Q: What is the target, and where does the binder sit?

A: It is a YCII-related domain-containing protein, with a nanobody modelled against a mostly helical patch. All structures and outcomes here come from computer predictions, not laboratory measurements.

Q: Here are the sequences, each numbered sequentially.

Target: MTQYLMSVLNDADTRATEAEAAAIDVFNAKMRADGHWVFAGGLAAPGSATVVDARDGQPVFTDGPYLESKEHIVGFWIVEAAHLDEALRLAAAGSKACNRRVELRPFLGA

Starting nanobody: QVQLQESGGGLVQAGGSLRLSCAASGNISSDDSMGWYRQAPGKEREFVAAIITEDLIAYADSVKGRFTISRDNAKNTVYLQMNSLKPEDTAVYYCASGGGRYWGQGTQVTVSS

Modelled complex:
């Protein structure tokens, strides 16, 4: 089984509707039932981010996201799948459930 | 473009049943998400049910066990079977496609005591 990150993309600060939340719940339940579930979560808006750089001793804290962009991640799933074709089917179902674009990326060392 | 037309609304006594239909036309795929929403007077529109994929169907908690959404791809039609109707179910019911990008005109459902 290979693990994949499914990153949920957003073009604006629009919160999930009631319909999207319900669809995500059903999708999550199916991922658990089918043995694909590892973890998932929603993310706060990019304005809640802090960049931390402590490579040179004293930490430096910079408010906001690493990259100023209109496109950002609003949530994610981590799933297990036997192969890429299966992971792509999961990502397609997740994209329909959350009504957003989803980026699928395999973990290293799978 | 997608056009959606609801039908099947009406007046029904509490405890009764009603079946709504939503005929879809235009550039639509059997893979498109389809759903039902409702709006009571003076309230915001609320989610009722959706077919996300053939294997994923979601319901609002207030209708679980009473309402059933289904799809006939040969007819490009989505149905809402409403059983054990309550006065609280009184609303205009709307069909939606594409996660809410396309909407029908709505059909009135009135549940009397």
């Amino acid at each position: 089984m290979t693990q994949y990150l499914m990153s949920v993309l957003n073009d604006a600060d629009t919160r999930a509707t009631e319909a999207e939340a319900a669809a995500i719940d059903v999708f999550n339940a199916k991922m658990r039932a089918d043995g694909h579930w590892v973890f998932a979560g929603g993310l706060a808006a990019p304005g809640s981010a802090t960049v931390v750089d402590a490579r040179d001793g004293q930490p430096v804290f910079t408010d906001g996201p690493y990259l100023e962009s209109k496109e950002h991640i609003v949530g994610f799933w981590i799933v297990e799948a036997a192969h890429l074709d299966e992971a792509l089917r999961l990502a397609a179902a997740g994209s329909k459930a959350c009504n957003r674009r989803v980026e699928l990326r395999p973990f290293l060392g799978a | 473009q997608v056009q959606l037309q609801e039908s099947g609304g009406g007046l029904v006594q509490a405890g009764g049943s009603l079946r709504l239909s939503c005929a879809a036309s235009g550039n639509i795929s059997s893979d498109d998400s389809m759903g039902w929403y409702r709006q009571a007077p003076g309230k915001e529109r609320e989610f009722v049910a959706a077919i996300i994929t053939e294997d994923l169907i979601a319901y609002a908690d207030s209708v679980k066990g009473r309402f059933t959404i289904s799809r006939d791809n040969a007819k490009n039609t989505v149905y809402l079977q409403m059983n054990s109707l309550k006065p609280e179910d009184t609303a205009v019911y709307y069909c939606a496609s594409g996660g809410g990008r396309y909407w029908g005109q709505g059909t009135q459902v009135t549940v009397s005591s």

What forms the starting interface?

A: The nanobody's CDR2 loop sets Ile52, Thr53, Leu56 and Ala58 against the target helices bearing Phe27 and Lys96. Framework residues Tyr37 and Phe47 cover target Ala19, CDR1 reaches target Lys96, and CDR3 hydrogen-bonds to target Asn99.

Q: The first round swaps in Ala58Leu, Gly98Asn and Gly99Tyr on the nanobody. What happens?

A: Predicted affinity falls sharply. Ala58 originally rests on target Ala22, and Gly99's backbone bonds to target Asn99. The variant has no reliable placement, so crowding by the larger side chains is only a guess.

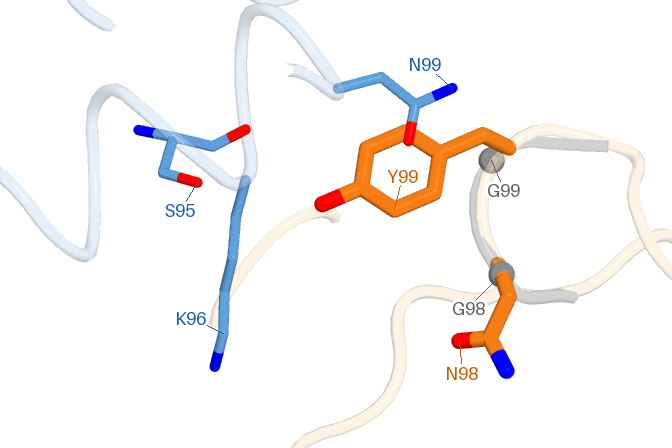
Gly99Tyr and Gly98Asn overlaid on the earlier pose near target Ser95, Lys96 and Asn99, with old side chains gray, new ones orange and target residues blue. Only one of the repeated predictions is pictured each time, with dashes for its possible hydrogen bonds; only those that persist from model to model count as bonds in the text.

Q: And Asp55Arg with Gly98Leu?

A: The pair is inferior by the score. Asp55 grazes target Lys30, which might repel an arginine, but the variant's position is uncertain and neither swap is isolated.

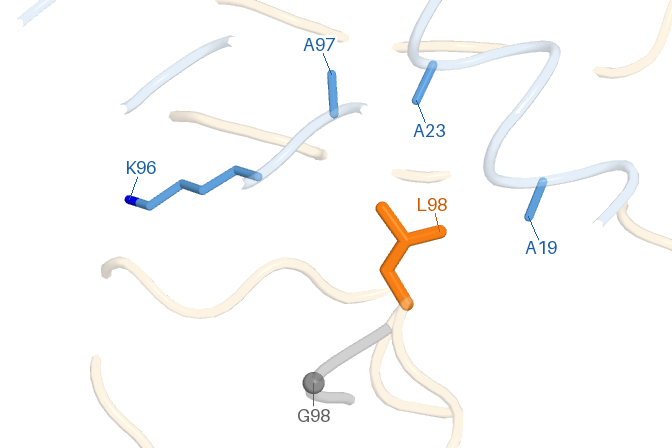
Gly98Leu overlaid on the earlier pose near target Ala19, Ala23, Lys96 and Ala97.

Q: What about Ile52Tyr, Asp55Glu and Gly99Asn?

A: They are expected to reduce affinity greatly. Ile52 nestles against target Ala23, Lys96 and Ala97, where tyrosine may be too bulky, though no dependable model confirms that.

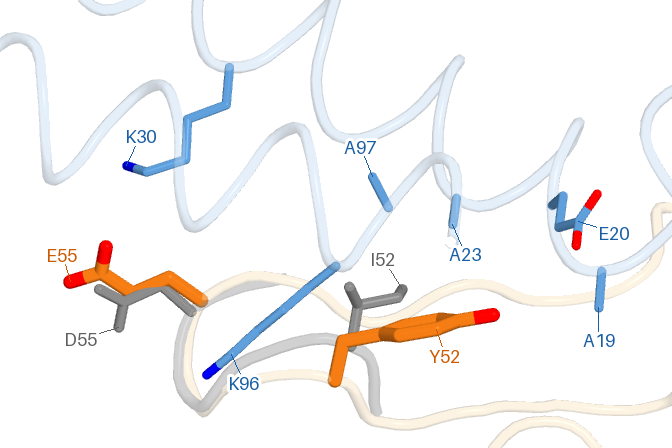
Ile52Tyr and Asp55Glu with target Ala23, Lys30, Lys96 and Ala97.

Q: How do Ile52Leu, Leu56Val and Gly99Arg fare?

A: They are far inferior by the score. Leu56 spans target Val26, Phe27 and Lys30, and valine may fall short. With the docking unresolved, the other swaps are equally suspect.

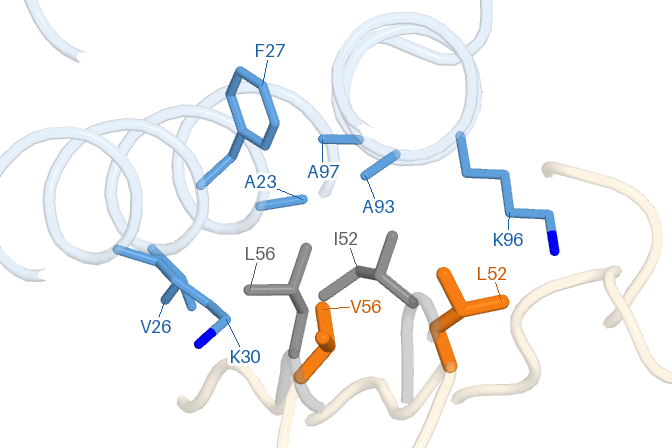
Leu56Val and Ile52Leu overlaid on the earlier pose near target Ala23, Val26, Phe27 and Lys30.

Q: Ile52Glu with Ala58Val?

A: Predicted affinity falls steeply, and no clear binding mode emerges. Glutamate would bring charge into Ile52's largely nonpolar surroundings, while valine might crowd target Ala22.

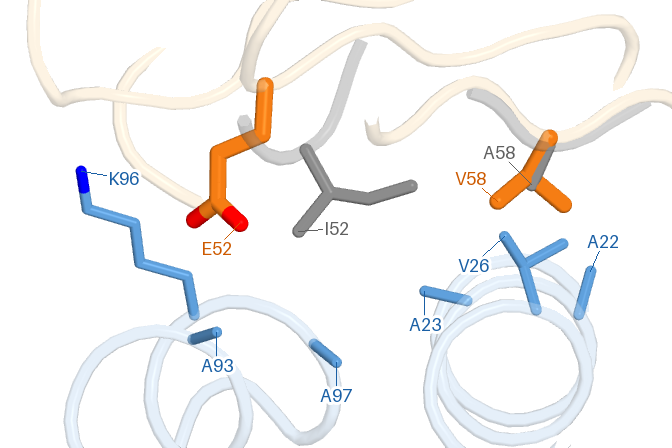
Ala58Val and Ile52Glu overlaid on the earlier pose near target Ala22, Ala23 and Ala97.

Q: What comes of Thr53Trp, Gly99His and Arg101Gly?

A: A large reduction in affinity is expected. Thr53 touches target Ala93, and glycine cannot replace Arg101's side-chain bond to target Asn99. The new complex is too uncertain to assign a cause.

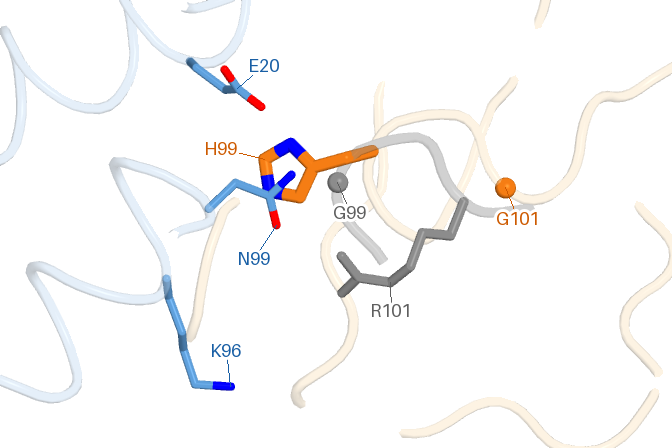
Gly99His and Arg101Gly with target Glu20, Lys96 and Asn99.

Q: And Thr53Met alone?

A: Predicted affinity falls. A long, flexible side chain replaces a short polar one beside target Ala93, but no trustworthy contacts explain the loss. The starting nanobody remains the working design.

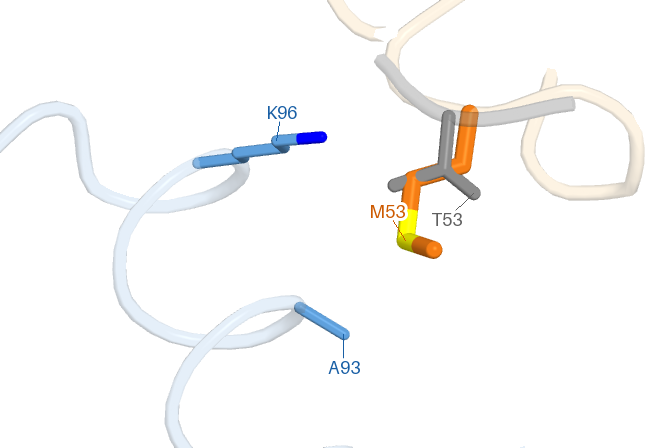
Thr53Met with target Ala93 and Lys96.

Q: What about Thr53Met together with Ile57Gly and Gly99Phe?

A: This combination is expected to enhance affinity and becomes the working design. Where Gly99 offers a backbone bond, Phe99 lays a ring across target Ala19, Glu20, Ala23 and Asn99. Met53 reaches target Phe27 and Lys30 as well as Ala93, while position 57 still only skims target Val26.

Elsewhere, binder Asp31 gains a salt bridge to target Lys96, though binder Tyr37, Ile52 and Leu56 lose some packing. The ring is a plausible contributor, but this round cannot separate the swaps.

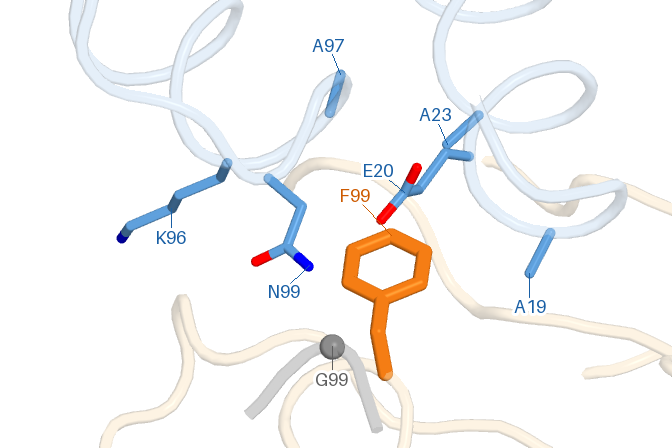
Gly99Phe with target Ala19, Glu20, Ala23 and Asn99.

Q: What does the reversal Phe99Gly do?

A: Predicted affinity falls sharply. Without the ring, the nanobody has no convincing placement, so this design depends on Phe99. The target's small alanines probably leave a flat surface for it to cover.

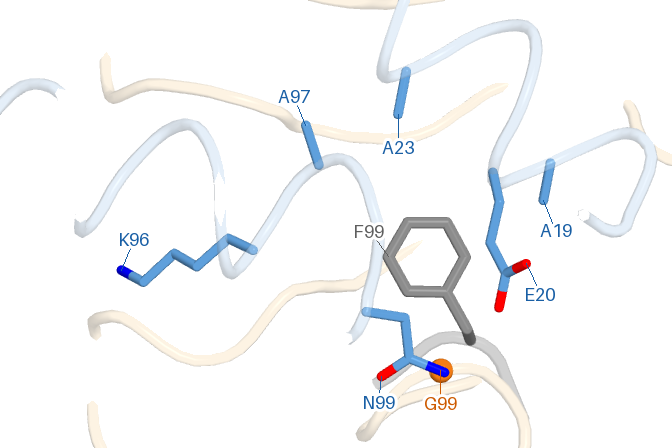
Phe99Gly with target Ala19, Glu20, Ala23 and Asn99.

Q: How about Leu56Ala and Phe99Tyr?

A: That variant is inferior by the score. Tyr99 hydrogen-bonds to the backbone of target Lys96 and Ala97 but leaves Ala23. Ala56 gives up leucine's packing against target Val26 and Lys30. Lost packing at either position may outweigh the added bonds.

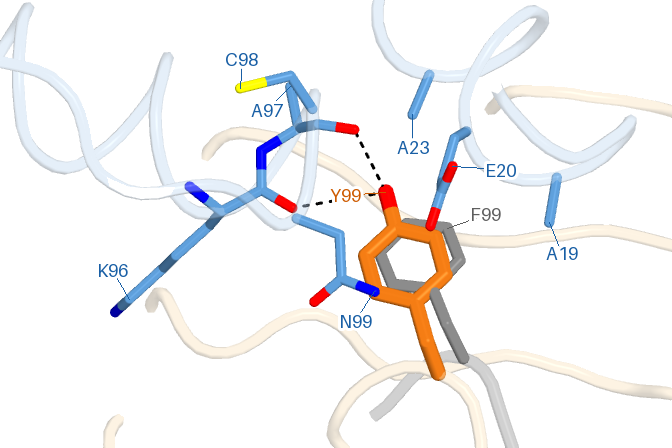
Phe99Tyr with target Ala19, Ala23, Lys96 and Ala97.

Q: Phe99Thr by itself?

A: It is expected to reduce affinity greatly. The docking becomes uncertain, and threonine is probably too small to span target Ala19, Ala23 and Asn99 as the ring does.

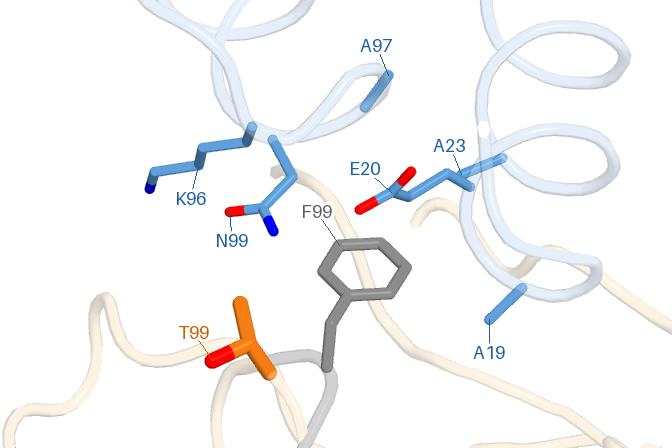
Phe99Thr with target Ala19, Glu20, Ala23 and Asn99.

Q: And Tyr59Ile with Phe99Trp?

A: Predicted affinity falls. Trp99 keeps phenylalanine's partners and adds a bond to the backbone of target Lys96, while position 59 loses only a glancing touch on target Ala22. These contacts do not explain the decline.

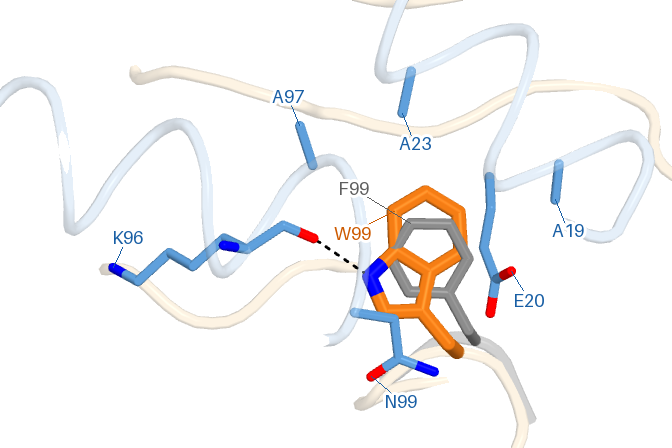
Phe99Trp with target Ala19, Ala23, Lys96 and Asn99.

Q: What follows from Met53Tyr, Gly57Leu and Phe99Glu?

A: The result is far inferior by the score and cannot be placed reliably. Glu99 removes the ring and could be repelled by target Glu20, though the other swaps may contribute.

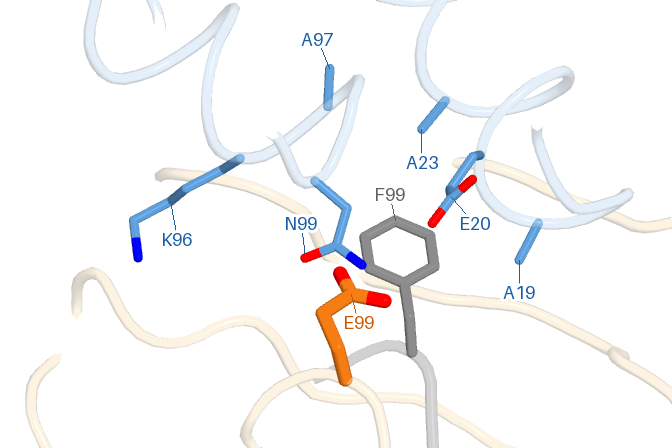
Phe99Glu with target Ala19, Glu20, Ala23 and Asn99.

Q: And Met53Tyr alone?

A: Predicted affinity rises, and Tyr53 joins the working design. It keeps methionine's contacts with target Phe27 and Ala93, though not Lys30, and its ring may suit the aromatic neighbor better. Binder Ile52 leaves target Ala23.

CDR1 also rearranges around target Lys96: Asp32 takes over the salt bridge, Asp31 packs against the lysine, and Ser33 bonds to its backbone. The previous round's loss therefore probably stems from Glu99, Leu57 or both.

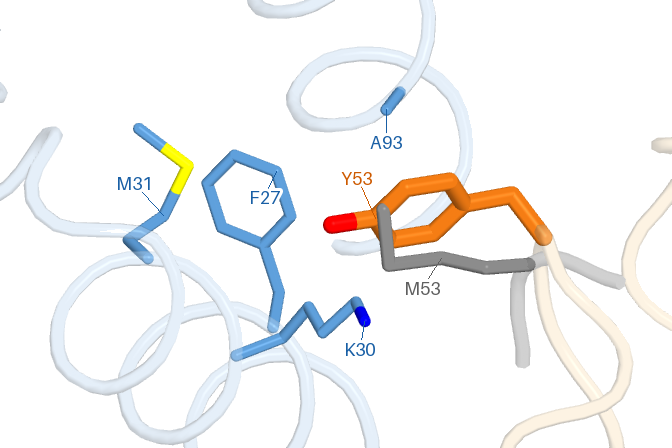
Met53Tyr with target Phe27, Lys30, Met31 and Ala93.

Q: What about Tyr53Met with Gly57Ala?

A: They are expected to reduce affinity. Met53 touches target Ala93 but misses Phe27, which binder Ile52 also loses, and binder Glu54 loses a salt bridge to target Lys30. Position 57 stays marginal, so removing tyrosine is the likelier cause.

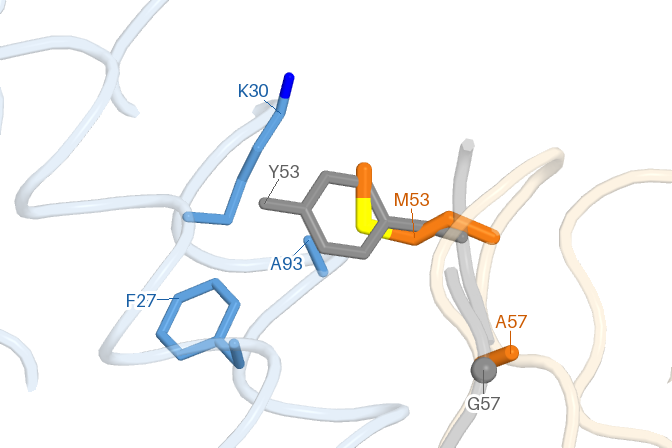
Tyr53Met and Gly57Ala with target Phe27, Lys30 and Ala93.

Q: Ser33Lys, Tyr53Val and Gly98Met?

A: Predicted affinity falls steeply, with no credible arrangement to inspect. Lys33 would put positive charge where serine bonds to target Lys96, and valine may not reach target Phe27.

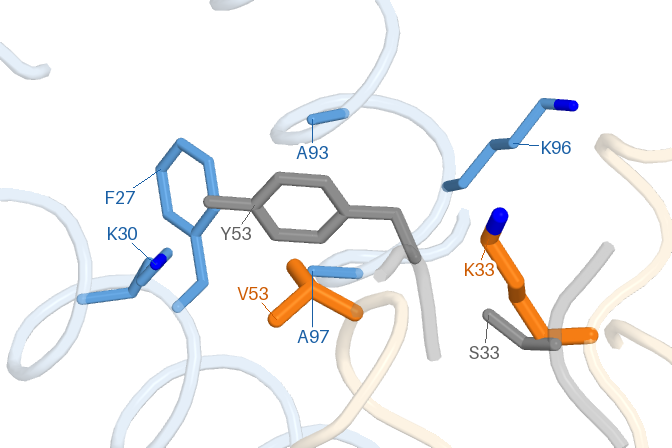
Tyr53Val and Ser33Lys overlaid on the earlier pose near target Phe27, Ala93 and Lys96.

Q: How do Ser33Thr and Gly98Met fare?

A: They are superior by the score, and both are kept. Thr33 preserves the bond to target Lys96's backbone, and Met98, like glycine, only brushes target Asn99. Binder Tyr53 gains contact with target Lys30, while binder Asp31 loses its packing and Arg101 its hydrogen bond. These shifts give no clear explanation, and neither swap earns sole credit.

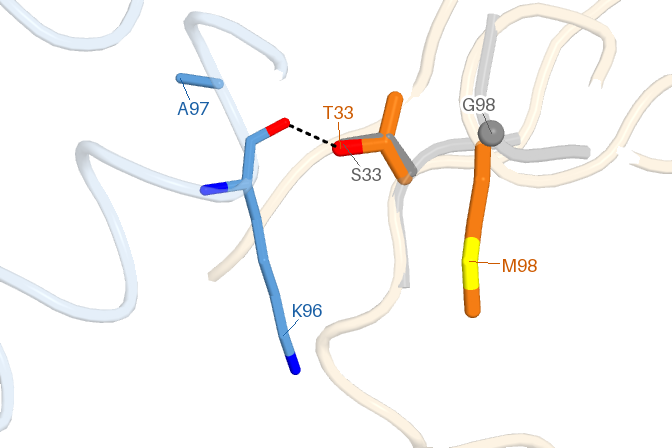
Ser33Thr and Gly98Met with target Lys96 and Ala97.

Q: Where does that leave the design?

A: The best overall carries Ser33Thr, Thr53Tyr, Ile57Gly, Gly98Met and Gly99Phe. It is far superior to the start by the score, with a confidently predicted interface.

Final nanobody: QVQLQESGGGLVQAGGSLRLSCAASGNISSDDTMGWYRQAPGKEREFVAAIIYEDLGAYADSVKGRFTISRDNAKNTVYLQMNSLKPEDTAVYYCASMFGRYWGQGTQVTVSS

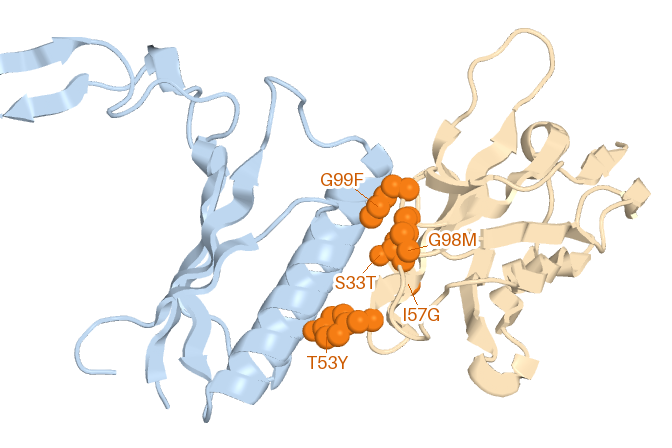
The final complex, with the target pale blue, the binder pale orange and side chains that differ from the start as orange spheres.

Q: What does this target want from a binder?

A: The predictions favor two aromatic anchors: Phe99 over target Ala19, Glu20, Ala23, Ala97 and Asn99, and Tyr53 against target Phe27, Lys30 and Ala93. Nonpolar binder residues Ile52, Leu56 and Ala58 surround target Val26, while framework Tyr37 and Phe47 cover target Ala19. At target Lys96, the favored design offers an acid, Asp32, and a small hydroxyl side chain, Thr33.

The clearest thing to avoid is shrinking Phe99 to glycine or threonine. Variants with charge at binder positions 33, 52 or 99, a shorter side chain at 56, a larger one at 58, or another ring at 99 are also disfavored, but those swaps always come with others, so their individual costs are uncertain.